# Fitting an antibody to an archaeal peptidase-domain protein

How does an antibody grip a surface where charged side chains lie right beside oily ones? Nonpolar groups gain from being covered, whereas charges that lose their water need new partners. This site on a Peptidase S24/S26A/S26B/S26C domain-containing protein from Archaea presents both kinds across its strands and loops.

Target sequence: MRFFGNSMFPTLKSGKPVKIIPIRHCTYKDVKVGDIVSYWSSGFNRDGKPRFWHKANVVHRIIGKTPTCALIKGDNREYVEKVFYNKINGKILL

Starting antibody Fv: VH: QVQLQQSGPRLVRPSQTLSLTCAISGDTDPDAIASLSWIRQSPSRGLEWLGRTLYFGVSLNEYAVSVKSRITVNPDTSRNQFTLQLNSVTPEDTALYYCARREIDKDKPSKFYWGQGTLVTVSS VL: QSALTQPASVSGSPGQSITISCTGTSSNIGSNDAVTWYQQHPDKAPKVLLYYVSNRASGVSSRFSGSKSGNTASLTISGLQAEDQADYHCSSYTTSNEWVFGGGTKLTVL

Predicted complex (target, then binder):
Amino acid sequence: MRFFGNSMFPTLKSGKPVKIIPIRHCTYKDVKVGDIVSYWSSGFNRDGKPRFWHKANVVHRIIGKTPTCALIKGDNREYVEKVFYNKINGKILL
Amino acid sequence: QVQLQQSGPRLVRPSQTLSLTCAISGDTDPDAIASLSWIRQSPSRGLEWLGRTLYFGVSLNEYAVSVKSRITVNPDTSRNQFTLQLNSVTPEDTALYYCARREIDKDKPSKFYWGQGTLVTVSS
Amino acid sequence: QSALTQPASVSGSPGQSITISCTGTSSNIGSNDAVTWYQQHPDKAPKVLLYYVSNRASGVSSRFSGSKSGNTASLTISGLQAEDQADYHCSSYTTSNEWVFGGGTKLTVL
Repeated sequence: MRFFGNSMFPTLKSGKPVKIIPIRHCTYKDVKVGDIVSYWSSGFNRDGKPRFWHKANVVHRIIGKTPTCALIKGDNREYVEKVFYNKINGKILL
Repeated sequence: QVQLQQSGPRLVRPSQTLSLTCAISGDTDPDAIASLSWIRQSPSRGLEWLGRTLYFGVSLNEYAVSVKSRITVNPDTSRNQFTLQLNSVTPEDTALYYCARREIDKDKPSKFYWGQGTLVTVSS
Repeated sequence: QSALTQPASVSGSPGQSITISCTGTSSNIGSNDAVTWYQQHPDKAPKVLLYYVSNRASGVSSRFSGSKSGNTASLTISGLQAEDQADYHCSSYTTSNEWVFGGGTKLTVL
């Protein structure tokens, strides 16, 4: 699988292959702060603007956790997203 | 209306710790992630972002490389405040200090709020 | 030695359009759309005009617009008015997880 975009630059460069371990039925215990994860989100456009009318699979980093959601941020993005754990579907291996 | 009110000393001696407080009043958005920042302004360096705390039940801190060894930004949710501590100050830390709040919600436009500014002089 | 380069001053006449540039690098503007523009009148705190390059903050006139190409962001003010005379700043987020500012631009309305 190849990663596209600049949201994880320089950690992940656009067009480079990445390895993903699938996660089924992700819960609080399956991920930790610092993990780079793939997740299903109504998310943001490539330019970081809110997107309300479709969903995308996104790759960003967990920067915090609450009992109900992960706080997730692209390494090269200033905004943070609340993501329910059941929306997380993979972990990225560096 | 959300308002940010700053307080703290106007004169600090070199080598001491500069401590400022930003009190937040009004109806904040409970569903938004709060980005709580300190920015300073001086004639020689213009605007400088110092750091922020990103808060929603837990906090993550980001600091400017130039000050990260000396700075702490802390939320104080029990008093609806956040603070700046800048250790080991020198005259080069003399500036007008601002606090700022940004409400981040992926389903709403961001809202921005700034404090009135506090001029801090570092001098003997 | 601002991380982002802005012209020191720009001038225009009432009713005209002006553009202020903000040039960075691939580590900030070139890889990141977190460009923010601020207006600052004398003795006042900065006010956010635009964020994410082109999104107007609440209450900001549509006379203010923004764009970005490569490493350069631009603020355009159309229909210039006397109250637009102020300092204008840009900022961007960086790969070092910090915000950086331009040196500021003084706009004079003649």

Residues are numbered sequentially along each chain. All structures and effects on binding here are computed, not measured, and reflect how a structure prediction model judges the interface. Each trial makes a change to the template, the best design so far, and is compared with it.

## The light-chain loops

Problem: What does light-chain W99→P in CDR-L3 do?

Solution: Predicted binding is greatly reduced, and the template keeps W99. The tryptophan rests against target E78, whereas proline finds no steady contact. Heavy-chain R52 and E62 also lose their salt bridges to target E78 and K73, respectively, suggesting that the large ring helps organize this charged region.

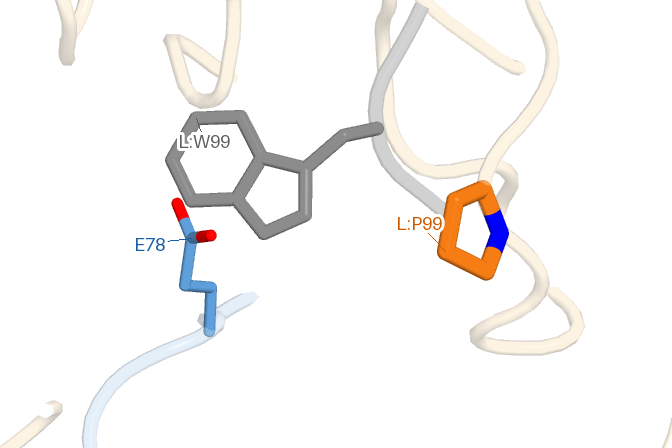
Light-chain W99→P, with the old side chain in gray, the new one in orange and target E78 in blue. Each close-up shows one of several predicted models, with close polar atoms joined by dashes; the discussion ignores those that don't recur across predictions.

Problem: How does light-chain A34→S in CDR-L1 fare?

Solution: Predicted binding is essentially unchanged, so A34 stays. Both residues only graze target E78, and the added hydroxyl gains no hydrogen bond to the target.

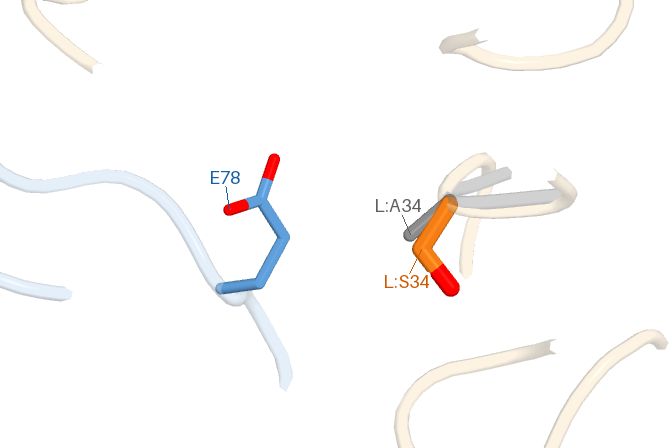
Light-chain A34→S beside target E78.

Problem: What follows from light-chain T95→F in CDR-L3?

Solution: The change is expected to make little difference and is not kept. Threonine touches target F9, and phenylalanine reaches target N76 as well. That extra contact may be offset by losses elsewhere, including the hydrogen bond from light-chain N32 to target N76 and the salt bridge from heavy-chain R52 to target E78.

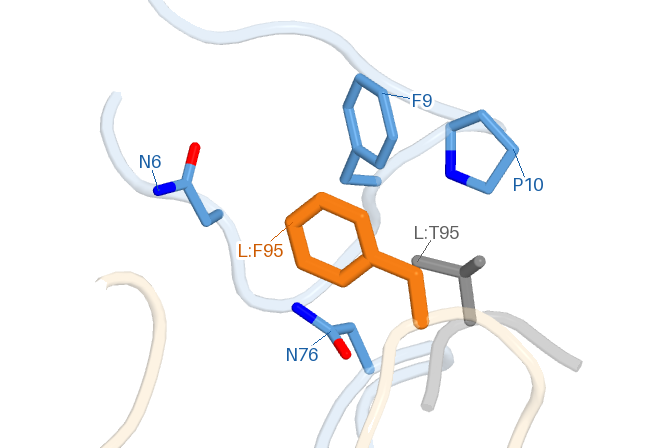
Light-chain T95→F with target N6, F9, P10 and N76.

Problem: Does light-chain N55→E in CDR-L2 matter?

Solution: Predicted binding stays about level, and N55 remains. Contact moves from target K49 to target R46, but the glutamate lies against that arginine without forming a salt bridge, which may be why its charge adds nothing.

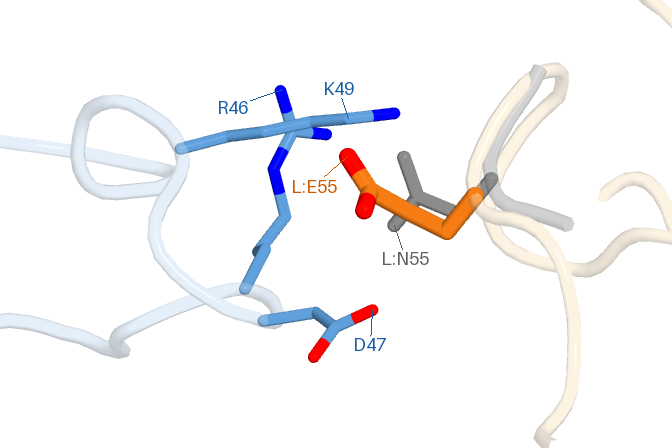
Light-chain N55→E near target R46, D47 and K49.

## CDR-H3 and CDR-L1 at the target's loops

Problem: What happens when heavy-chain K106→E reverses a charge in CDR-H3?

Solution: The reversal leaves predicted binding much the same, and the template retains K106. Lysine hydrogen-bonds to target S42 and lies against target F44 and E81, while glutamate keeps just the F44 contact. The lost interactions appear to contribute little.

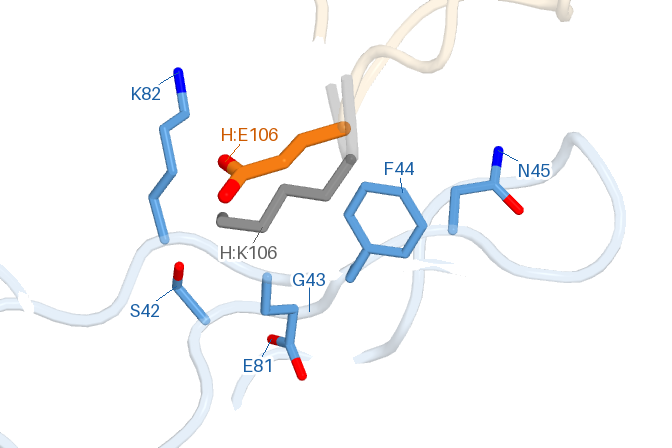
Heavy-chain K106→E among target S42, F44, E81 and K82.

Problem: What is the effect of light-chain S31→H in CDR-L1?

Solution: It is expected neither to help nor to hurt, so S31 stays. Serine hydrogen-bonds to target N76, and its backbone bonds to target N76 and R77. Histidine keeps a bond to N76 but trades the backbone bonds for contact with target N6 and F9, apparently an even exchange.

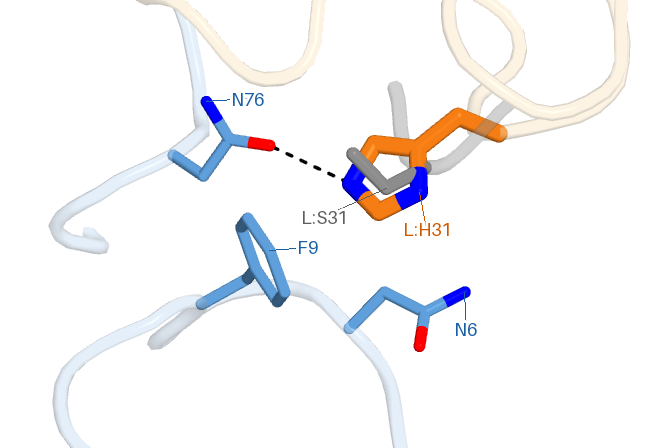
Light-chain S31→H with target N6, F9 and N76.

## CDR-H1 and CDR-H2 along the target's strands

Problem: What comes of heavy-chain F56→Y in CDR-H2?

Solution: Predicted binding is improved, and Y56 enters the template. Either ring lies against target L71 and K82. Tyrosine's hydroxyl may suit this partly polar setting, though it makes no new hydrogen bond to the target. Elsewhere, light-chain D33 no longer sits close to the like charge of target D47. The local contacts alone do not explain the gain.

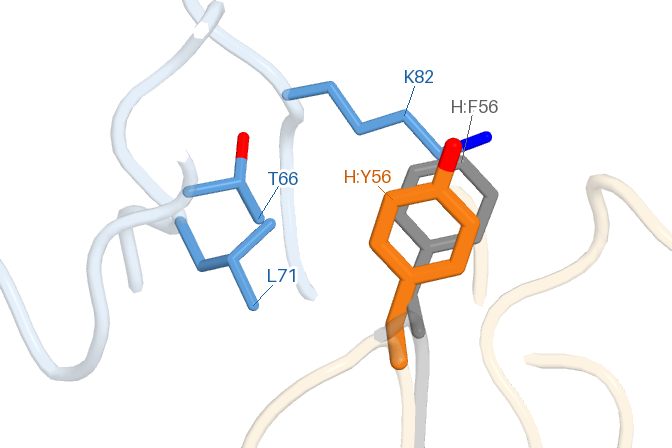
Heavy-chain F56→Y beside target T66, L71 and K82.

Problem: How does the interface respond to heavy-chain I33→W in CDR-H1?

Solution: Predicted binding hardly moves, and I33 is retained. Tryptophan preserves isoleucine's contacts with target V80 and K82 and extends to target L71. However, heavy-chain D31 loses its backbone hydrogen bond to target K82, perhaps cancelling the benefit.

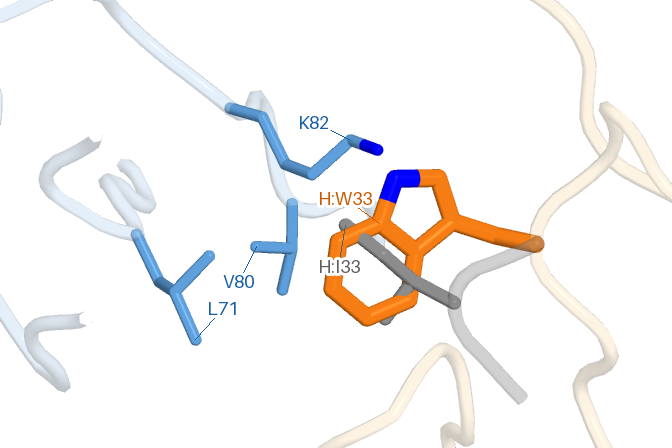
Heavy-chain I33→W with target L71, V80 and K82.

Problem: Does heavy-chain L54→I in CDR-H2 make a difference?

Solution: The change is expected to help, and the template takes I54. Both isomers merely brush target V80, so direct contact offers no clear reason. Farther off, heavy-chain D107 replaces heavy-chain K106 against target F44, and light-chain Y93 settles against target K73. Moving the side chain's branch point may subtly alter how the antibody sits.

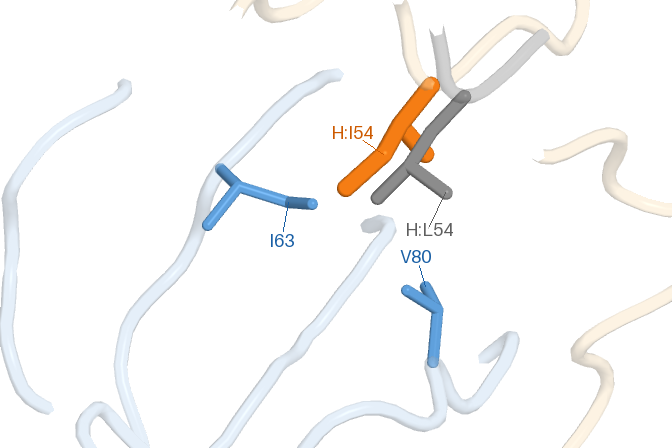
Heavy-chain L54→I near target I63 and V80.

Problem: What does heavy-chain R52→Y in CDR-H2 do?

Solution: Predicted binding is reduced, so R52 stays. In this template the arginine lies near the like charge of target K73, which tyrosine scarcely reaches. That repulsion goes, but so do the salt bridges from heavy-chain E62 to target K73 and from heavy-chain D31 to target K82. Arginine may support a wider network of charges that outweighs its awkward neighbor.

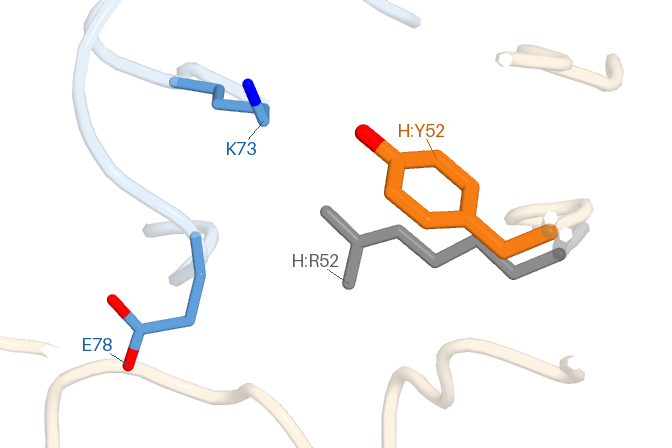
Heavy-chain R52→Y with target K73 and E78.

## The CDR-H3 loop

Problem: How does heavy-chain K106→E fare in a template carrying heavy-chain Y56 and I54?

Solution: Predicted binding is again about unchanged, and K106 remains. Here lysine forms a salt bridge with target E81 while sitting near positive target R51. Glutamate inverts this, pairing with R51 and facing the like charge of E81. Both touch target Y79 and share a backbone hydrogen bond with target V80, so the two charges seem to strike a similar balance.

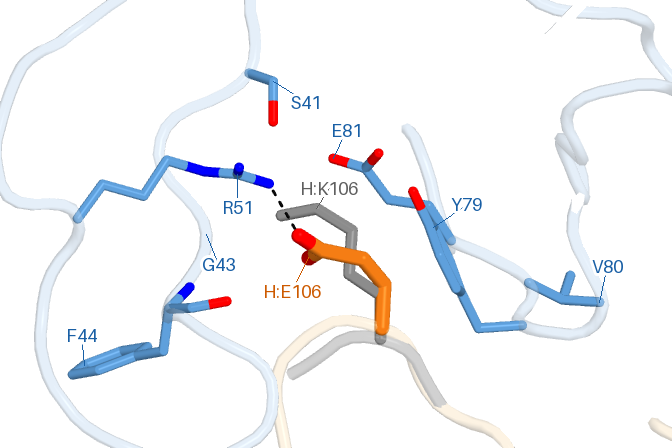
Heavy-chain K106→E among target R51, Y79, V80 and E81.

Problem: What follows from heavy-chain I104→W in the same loop?

Solution: This change is expected to hurt and is left out. Isoleucine nestles against target V80, and their backbones share a hydrogen bond. Tryptophan gives up both interactions to lie against target F44, E78 and Y79, while heavy-chain D31 loses its salt bridge to target K82. The bulky ring probably displaces the loop from a closer fit.

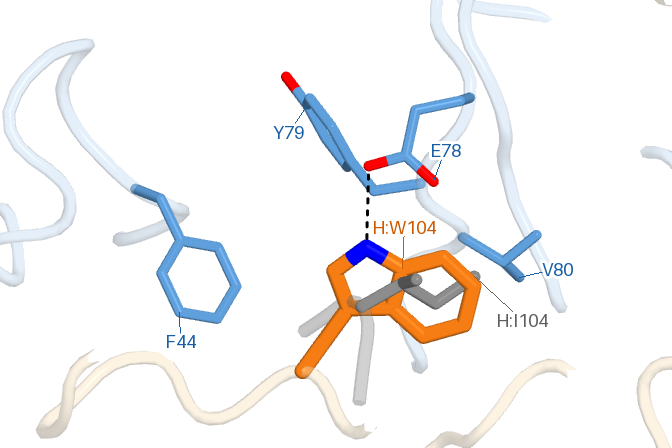
Heavy-chain I104→W with target F44, E78, Y79 and V80, the old binder overlaid on the new pose.

## The heavy-chain face over target I63 and K82

Problem: What is the effect of heavy-chain L60→M in CDR-H2?

Solution: Predicted binding is improved, and M60 is carried forward. Methionine touches target I63 just as leucine does, and heavy-chain I54 now joins it there. The flexible, unbranched side chain may let the two cover this nonpolar strand residue together.

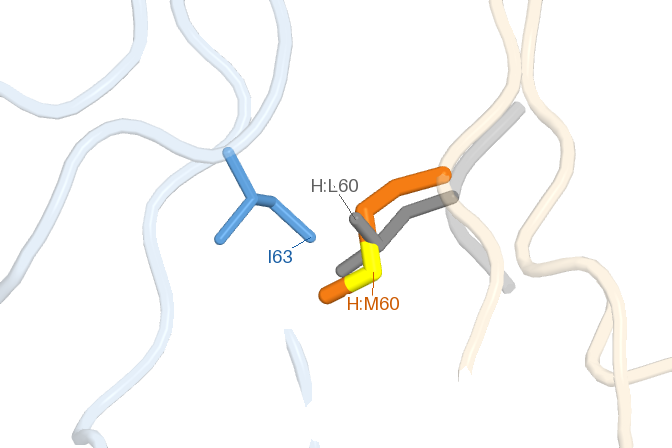
Heavy-chain L60→M beside target I63.

Problem: Does heavy-chain D31→N in CDR-H1 matter?

Solution: Little effect on binding is predicted, so the template keeps D31. Asparagine retains the backbone hydrogen bond to target K82 but loses aspartate's salt bridge to it. That bridge may be dispensable, or a new one between light-chain D33 and target R46 may compensate.

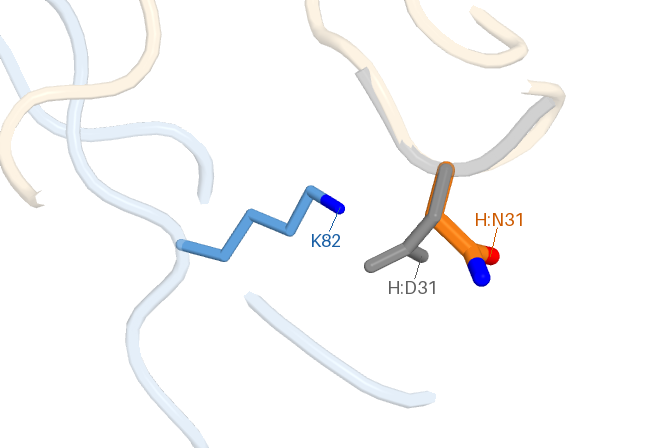
Heavy-chain D31→N beside target K82.

## The light-chain face over target N76 and E78

Problem: What comes of light-chain W99→E in CDR-L3?

Solution: The change is expected to hurt binding badly, and W99 stays. A ring resting on target E78 gives way to a negative charge beside that glutamate, and light-chain Y93 and T95 lose close contact with target K73 and P10, respectively. Repulsion probably contributes, but since uncharged proline also fares badly here, loss of the ring is the likelier shared cause.

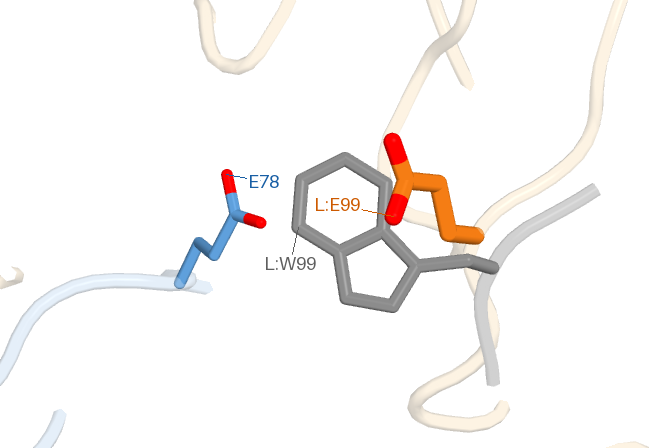
Light-chain W99→E beside target E78.

Problem: How does light-chain N32→Y in CDR-L1 fare?

Solution: Predicted binding is reduced, and the template retains N32. Asparagine hydrogen-bonds to target N76, whereas tyrosine simply leans on it. Across the interface, heavy-chain I54 and V58 lose touch with target I63 and G64, respectively, hinting that the larger residue also shifts the antibody.

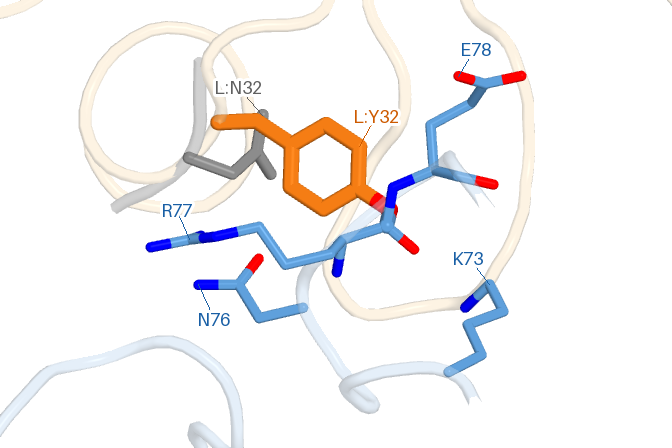
Light-chain N32→Y with target K73, N76, R77 and E78.

## The whole interface

The best design in the series combines heavy-chain F56→Y, L54→I and L60→M, all conservative changes in CDR-H2. Its predicted binding is greatly improved over the start, and its interface is modelled with confidence.

Final sequence: VH: QVQLQQSGPRLVRPSQTLSLTCAISGDTDPDAIASLSWIRQSPSRGLEWLGRTIYYGVSMNEYAVSVKSRITVNPDTSRNQFTLQLNSVTPEDTALYYCARREIDKDKPSKFYWGQGTLVTVSS VL: QSALTQPASVSGSPGQSITISCTGTSSNIGSNDAVTWYQQHPDKAPKVLLYYVSNRASGVSSRFSGSKSGNTASLTISGLQAEDQADYHCSSYTTSNEWVFGGGTKLTVL

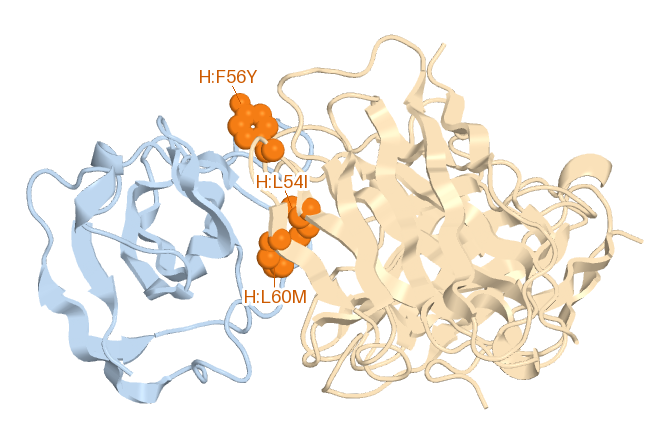
The final complex, with the target in pale blue, the binder in pale orange and side chains that differ from the start as orange spheres.

Along the target's strands, the predictions favor well-fitted, largely nonpolar side chains: heavy-chain I54 and M60 over target I63, and heavy-chain Y56 against target T66, L71 and K82. In CDR-H3 they favor heavy-chain I104, compact enough to keep its backbone paired with target V80, while heavy-chain position 106 accepts either charge.

Around target K73 to E78, they favor the broad ring of light-chain W99, the small hydrogen-bonding amide of light-chain N32 and the arginine of heavy-chain R52. Salt bridges from heavy-chain E62 to target K73 and from heavy-chain R102 to target E78 accompany these, though neither position is varied here.

Extra bulk brings no predicted gain at heavy-chain 33 or light-chain 31 and 95. The changes to avoid, by these predictions, are removing the ring at light-chain 99 and putting large aromatics in place of heavy-chain R52, heavy-chain I104 or light-chain N32.